Interviewer: The target is a YfiR family protein from Pseudomonadota, possibly just one domain of it. Its sequence is: MINRFSPSACLIRITAWAAAALSCAGIACGAEAQTDGLSNSAEYITGFVHYVHWQGEDRLPAWTVCIVGDVPVEQDRVYAGRIVRGKPFAIHRIDAEAALNNCQVLDLSAADAATTDKLLARVRRQPILAVGSGSGFCTAGGQICLHLGGAPAAEQQKFEVNISAMREAALVVSSRLLTLGSSRTAGKDTP

The starting design, a 64-residue minibinder, is: NLYDELPDLFGDGEEGEKKRDQFAERAKKELGLKSEFDVMNAMDDPEFLKVAKRIVKEVIKENQ

Here is the predicted structure of the unmutated complex.
């Protein structure tokens, strides 16, 4: 068995900071700082998959996360080695015109507004967990909108689940996820 | 996975959610983690898992 990307990095991260302090001024500013960008988004997505169920998921070989937009490839390491309900993650970096039928998650957190609107229309009512940034993403019919980059806040301030959009996609969401974040029902925003 | 066991260990409904909240707050504090998602992801580390299992037992005892 070959462990090319072993996730034993938690101790390595601490020792790498100590051991590499001498090699160049700012070893910490390079590699370690870059893990916080999309890795915050990727950490949330890996967590969401624990609490969301897709019809027929038993037949899936992996949780396919389709990414649209300019997401640094360094953040793919967040998905490496993680297993949820017996399945690994598969990361597909796609353009806005690509087929979406193999995606379980669609990460639009780095996509512009025009691309986001087009892709949300394309995935409407399909069993795809669309994740984006800002409350406008949920208003536009996205499943989960992230609120990253603000001051440290309670977990329920970091993401919002659109219950109506989850239901329309026939995705089953655990009540625990609704407790960990905030939630909305489209009916509340529509008279 | 410890998170798969929590519903059985803490029970359902409002009382189960209170135990889940107590567990999450202690685990974040003792493990030095920022979110419940970080705690869940840390359960692959045997040392973090050992601490989390102890906290589960404490939460159960305190709510009997």
């Amino acid at each position: 068995m070959i462990n090319r990307f072993s996730p034993s990095a938690c101790l390595i991260r601490i020792t790498a900071w100590a051991a590499a302090a001498l090699s160049c001024a700012g070893i910490a500013c390079g590699a370690e700082a870059q893990t916080d960008g999309l890795s915050n988004s990727a950490e949330y997505i890996t967590g969401f998959v624990h609490y969301v169920h897709w019809q027929g998921e038993d037949r899936l070989p992996a949780w396919t996360v389709c990414i649209v937009g300019d997401v640094p490839v360094e953040q793919d390491r967040v998905y490496a080695g993680r297993i949820v309900r017996g399945k690994p993650f598969a990361i597909h970096r796609i353009d806005a015109e690509a087929a979406l039928n193999n995606c379980q998650v669609l990460d639009l957190s780095a996509a512009d507004a025009a691309t986001t609107d087009k892709l949300l229309a394309r995935v409407r009512r399909q069993p795809i967990l669309a994740v984006g940034s800002g409350s406008g993403f949920c208003t536009a019919g996205g499943q989960i909108c992230l609120h990253l980059g603000g001051a440290p806040a309670a977990e329920q301030q970091k993401f919002e689940v659109n219950i109506s959009a989850m239901r329309e996609a026939a995705l089953v969401v655990s009540s625990r996820l609704l407790t960990l974040g905030s939630s909305r029902t489209a009916g509340k925003d529509t008279p | 996975n410890l998170y798969d066991e929590l519903p059985d260990l803490f029970g359902d409904g409002e009382e189960g959610e209170k135990k889940r909240d107590q567990f999450a707050e202690r685990a974040k504090k003792e493990l030095g983690l920022k979110s419940e998602f970080d705690v869940m992801n840390a359960m692959d580390d045997p040392e973090f898992l050992k601490v989390a299992k102890r906290i589960v037992k404490e939460v159960i005892k305190e709510n009997q």

Where does it sit?

Designer: On a mostly helical surface flanked by loops. At the start, binder F37 lies among target Y44, G47, F48, Y51, F159 and L180, while binder E17, D21 and E36 form salt bridges with target R176. All structures and outcomes here are computed, with no experimental test.

Interviewer: Each mutant is compared with the parent, the best binder so far. True or false: R to V at position 20 with E to K at 36 weakens binding.

Designer: True, by prediction, so the parent stays. No reliable pose emerges. Binder E36, in helix 3, pairs with target R176 in the parent, and lysine would plausibly repel it, though losing R20's packing there could also matter.

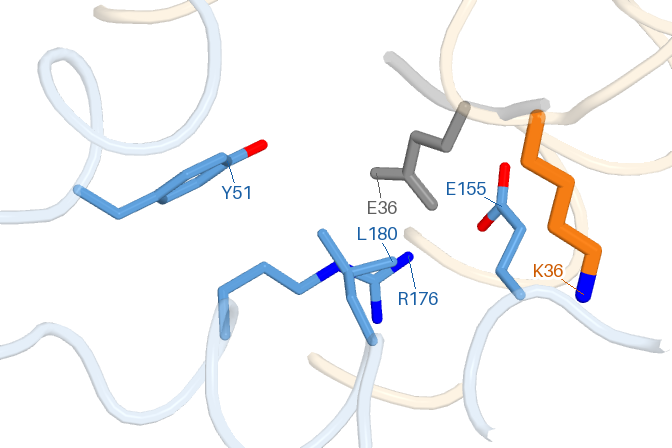
Position 36, E to K, overlaid near target Y51, R176 and L180, with the old side chain gray, the new orange and the target blue. These views use one predicted model apiece and draw its polar contacts as dashes; only those that persist from model to model count as bonds in the text.

Interviewer: Evaluate Y to E at position 3 with D to A at 38.

Designer: It probably far outperforms the parent, and replaces it. In helix 1, binder Y3 only grazes target Y51, whereas E3 hydrogen-bonds to target H50. Binder N41 trades a hydrogen bond to target R82 for one to H50, and binder D44 reaches target I83's backbone. Position 38 makes no lasting contact either way, but neither substitution is isolated.

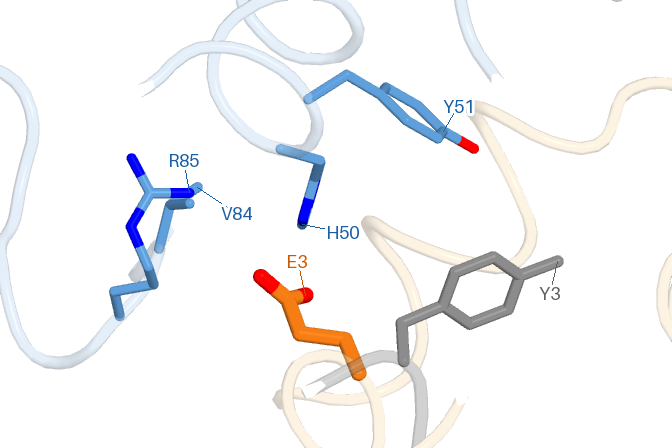
Position 3, Y to E, near target H50, Y51, V84 and R85.

Interviewer: Does L to V at position 2 with N to K at 41 improve binding?

Designer: No, predicted binding is far worse, with no dependable pose. Binder L2 has no steady contact, but N41, in helix 3, hydrogen-bonds to target T46 and H50 and rests against R82. A long, positive lysine may fit badly beside that arginine.

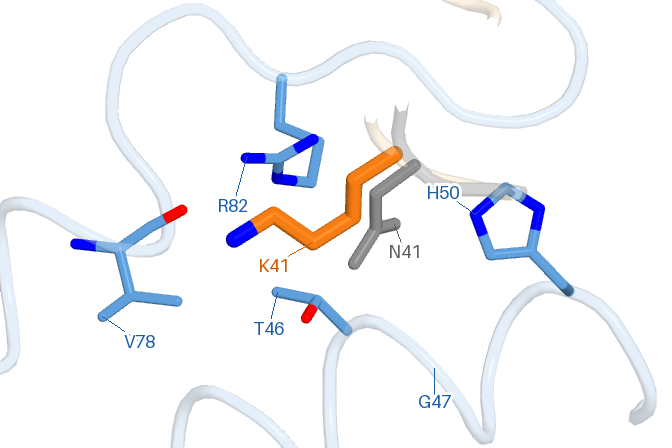
Position 41, N to K, overlaid near target T46, H50 and R82.

Interviewer: Should I expect E to Y at position 3 with N to A at 41 to change binding?

Designer: Expect a large change for the worse. Both binder positions give up their hydrogen bonds and only brush the target, the pose moves, and binder D44 lets go of target I83. New packing elsewhere apparently cannot replace those polar contacts.

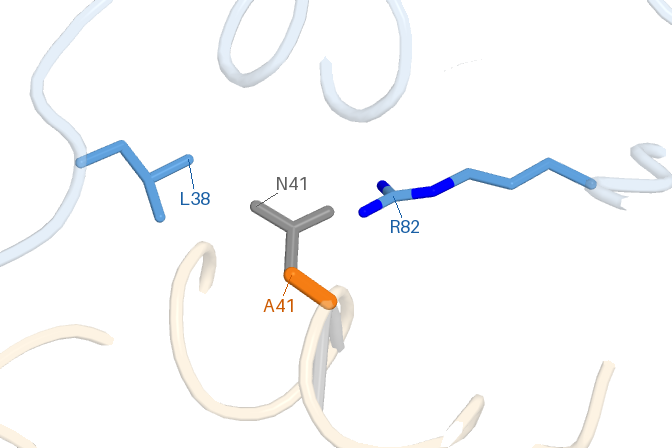
Position 41, N to A, overlaid near target L38 and R82.

Interviewer: Say whether R to M at position 20 hurts or helps.

Designer: It helps, by prediction, and becomes the parent. Binder R20, in helix 2, presses against target R176, putting like charges together. Methionine keeps the packing with a flexible, neutral chain, so relief of repulsion is the likely gain.

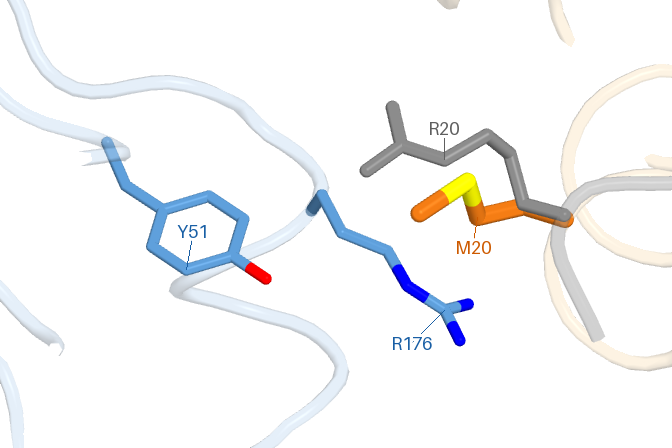
Position 20, R to M, near target Y51 and R176.

Interviewer: Does D to G at position 4 with N to Y at 41 undermine the parent?

Designer: Yes, severely in the model, which finds no convincing pose. Binder D4's packing on target R85 and N41's hydrogen bonds are both at stake. Glycine may loosen helix 1, and tyrosine may be too bulky for asparagine's place.

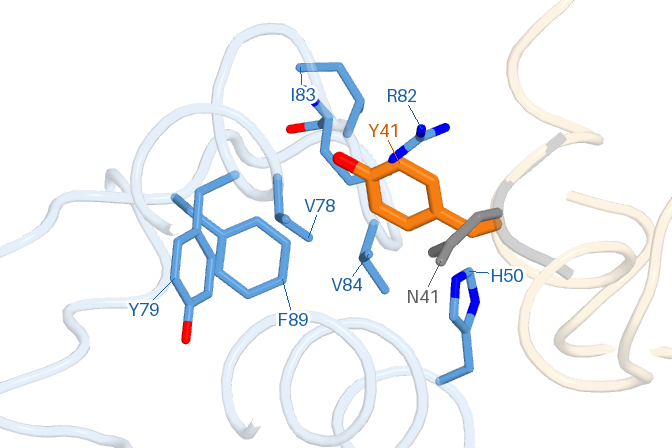
Position 41, N to Y, overlaid near target H50, R82 and I83.

Interviewer: True or false: L to M at position 33 with N to Y at 41 weakens binding.

Designer: True, and the predicted loss is large, again without a trustworthy pose. Binder L33 is a loop residue with no steady target contact. Suspicion falls on the recurring tyrosine, though methionine may contribute.

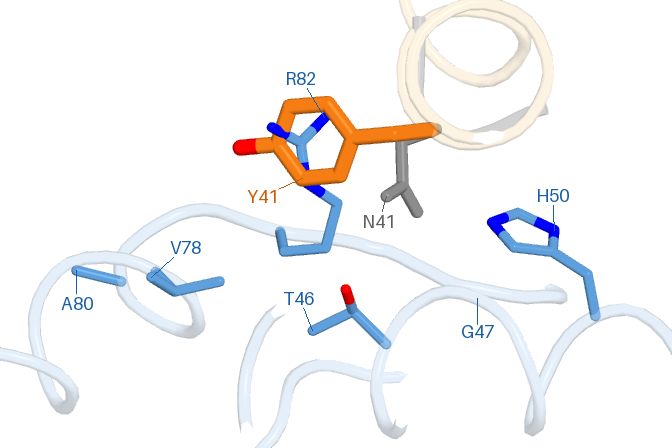
Position 41, N to Y, overlaid near target T46, G47, H50 and R82.

Interviewer: Evaluate D to R at position 4 with E to Q at 17.

Designer: It probably beats the parent by a wide margin, and both substitutions carry forward. Binder R4 still lies against target R85, despite the like charge, and adds salt bridges to target E57 and D58. In helix 2, Q17 exchanges a salt bridge with target R176 for hydrogen bonds to S175, R176 and T179. Binder P7 and D8 also engage target Y51 and S174, respectively. The credit can't be divided.

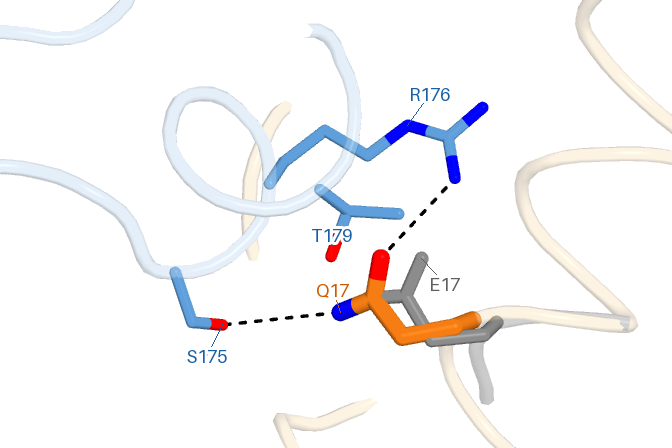
Position 17, E to Q, near target S175, R176 and T179.

Interviewer: Does R to E at position 4 with M to N at 40 improve binding?

Designer: No, computed binding falls sharply. Binder E4 loses the salt bridges, as expected of an acid facing acids. In helix 3, N40 hydrogen-bonds to target Y51 but lacks methionine's packing on H50 and Y51. The pose shifts, and binder P7 and D8 disengage.

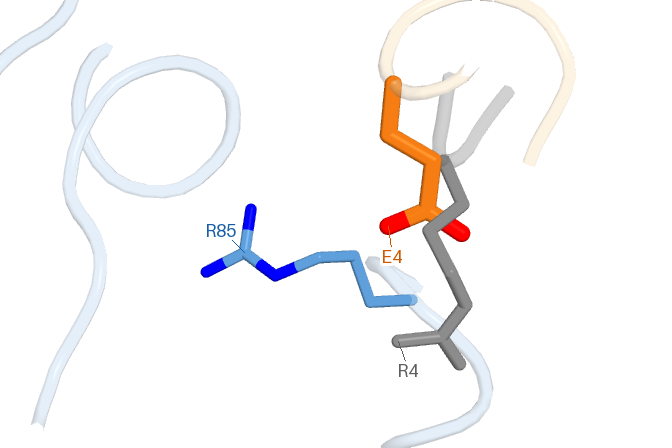
Position 4, R to E, overlaid near target R85.

Interviewer: Should I expect M to I at position 40 to leave binding intact?

Designer: No, expect it to get much worse. Binder I40 keeps target H50 but loses Y51, and R4's salt bridges and P7's packing go too. Being hydrophobic seems insufficient: methionine's unbranched reach probably helps seat the whole binder.

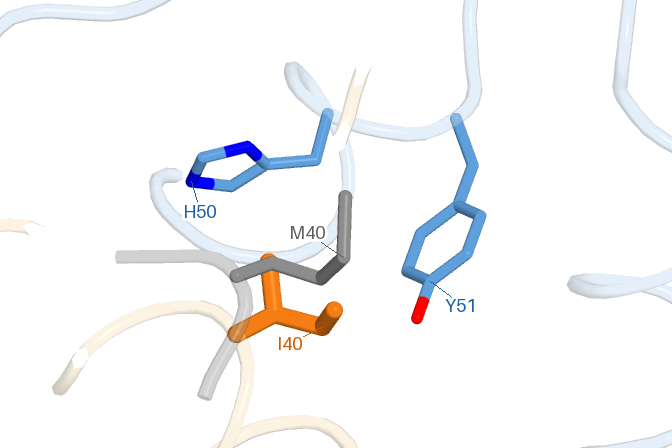
Position 40, M to I, near target H50 and Y51.

Interviewer: Say whether Q to E at position 17 with N to Y at 41 hurts or helps.

Designer: It hurts badly, by prediction, and leaves no credible pose. The substitutions disturb both binder Q17's hydrogen bonds around target S175 and N41's bond to target H50. Earlier parents dock with E17, so tyrosine is the likelier cause.

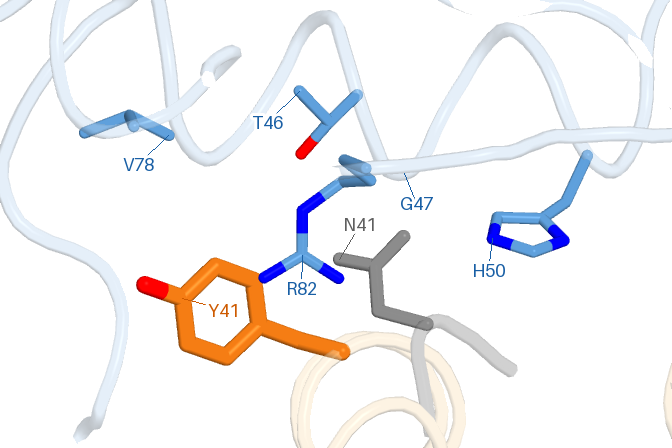
Position 41, N to Y, near target T46, H50 and R82.

Interviewer: Does D to V at position 12 with M to F at 20 undermine the parent?

Designer: Yes, the predicted drop is steep. Binder D12, in a loop, hydrogen-bonds to target S175, which valine's side chain cannot do. F20 still packs against target R176, and binder P7 gains a backbone bond to target S174. The lost aspartate is the visible suspect, but the rigid ring may also cost something.

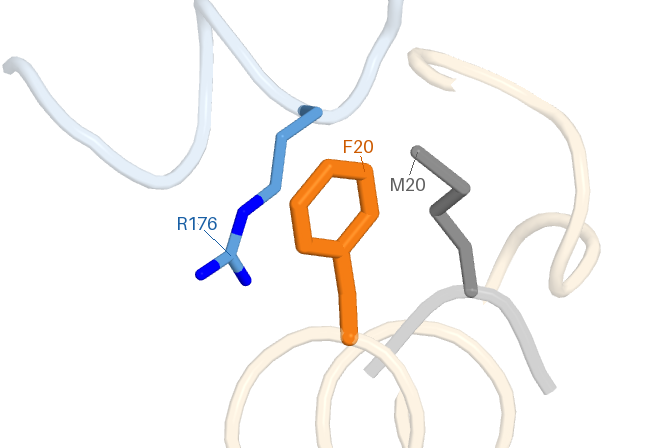
Position 20, M to F, near target R176.

Interviewer: True or false: L to M at position 33, alone, weakens binding.

Designer: True, it is predicted to bind less tightly. Neither side chain steadily touches the target, and binder N41 even gains a backbone hydrogen bond to target H50. The contacts don't explain this result.

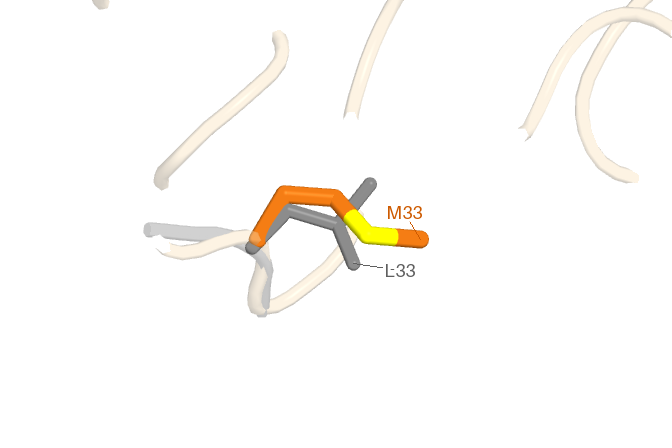
Position 33, L to M, overlaid, with no target residue close enough to draw.

Interviewer: Evaluate R to G at position 4 with F to M at 37.

Designer: It probably underperforms the parent. Binder G4 forfeits the salt bridges to target E57 and D58. In helix 3, M37 keeps most of phenylalanine's hydrophobic neighbors but misses target L177 and L180, suggesting it fills the pocket less fully. Either loss could be responsible.

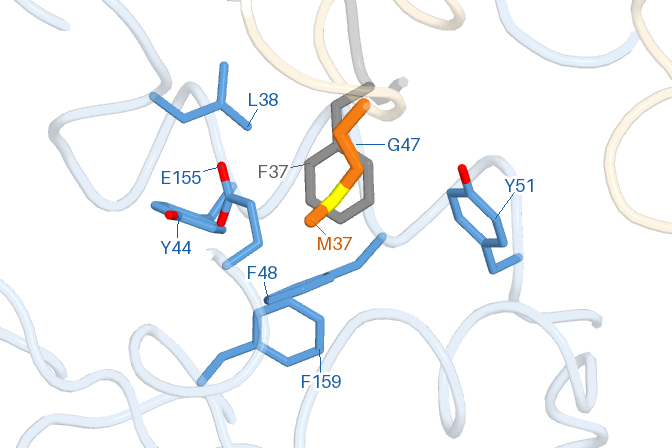
Position 37, F to M, near target Y44, F48, Y51 and F159.

Interviewer: Does E to A at position 3 with D to E at 12 improve binding?

Designer: No, modeled binding is far worse. In this parent, binder E3 packs on target V84 and hydrogen-bonds to R85's backbone; alanine does neither. Binder E12 loses target S175 despite keeping the charge, so length may matter. Binder R4 also loses its bridge to target D58.

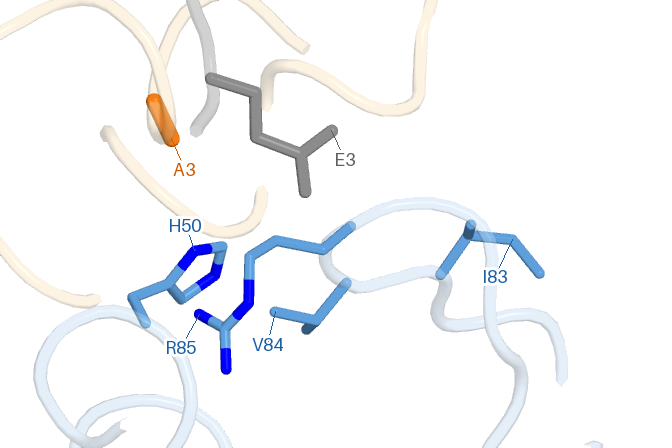
Position 3, E to A, near target H50, V84 and R85.

Interviewer: Should I expect N to Y at position 41 with D to T at 44 to change binding?

Designer: Yes, expect it to be far worse. Binder Y41 packs on target T46, H50 and R82 and hydrogen-bonds to T46, but T44 loses the bond to target I83's backbone. The pose shifts, costing contacts at binder R4, P7 and D8. The ring perhaps fits only by displacing the binder.

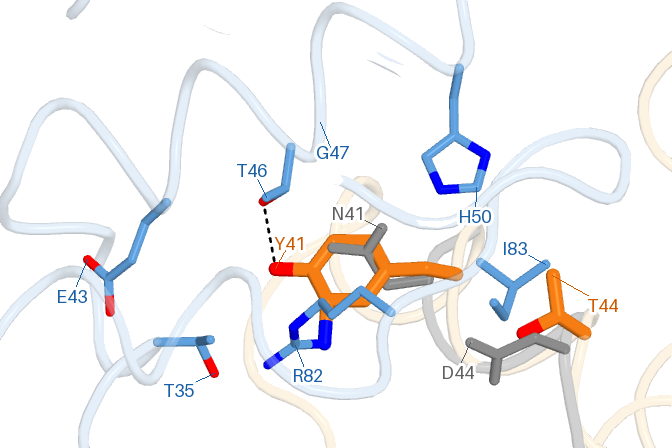
N to Y at 41 and D to T at 44, overlaid near target T46, H50, R82 and I83.

Interviewer: Which design comes out best overall?

Designer: The current parent, predicted to bind far better than the start, with a confidently modeled interface. It carries the new E3, R4, Q17, M20 and A38: NLERELPDLFGDGEEGQKKMDQFAERAKKELGLKSEFAVMNAMDDPEFLKVAKRIVKEVIKENQ

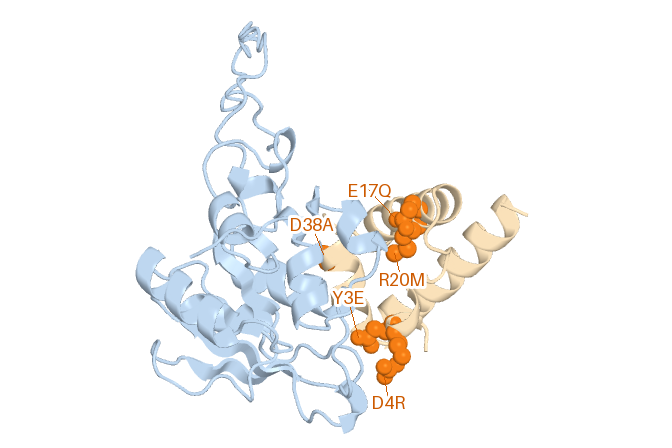
The final complex, with the target pale blue, the binder pale orange and the changed side chains as orange spheres.

Interviewer: So what does this target want from a binder?

Designer: The predictions favor a hydrophobic center ringed by well-fitted polar contacts. Binder F37 fills the pocket around target Y44, F48 and F159, and flexible M40 spans target H50 and Y51. Around target R176, they favor acidic binder D21 and E36, neutral M20 and hydrogen-bonding Q17, with short D8 and D12 meeting target S174 and S175. Elsewhere, binder R4 complements target E57 and D58, E3 and D44 bond to the target's backbone, and compact N41 bonds to target H50.

They disfavor positive charge beside target R176, isoleucine at binder position 40 and methionine at 33. Every mutant replacing binder N41 or D12 also fares far worse in the models, though each carries a second substitution, so those preferences remain inferences.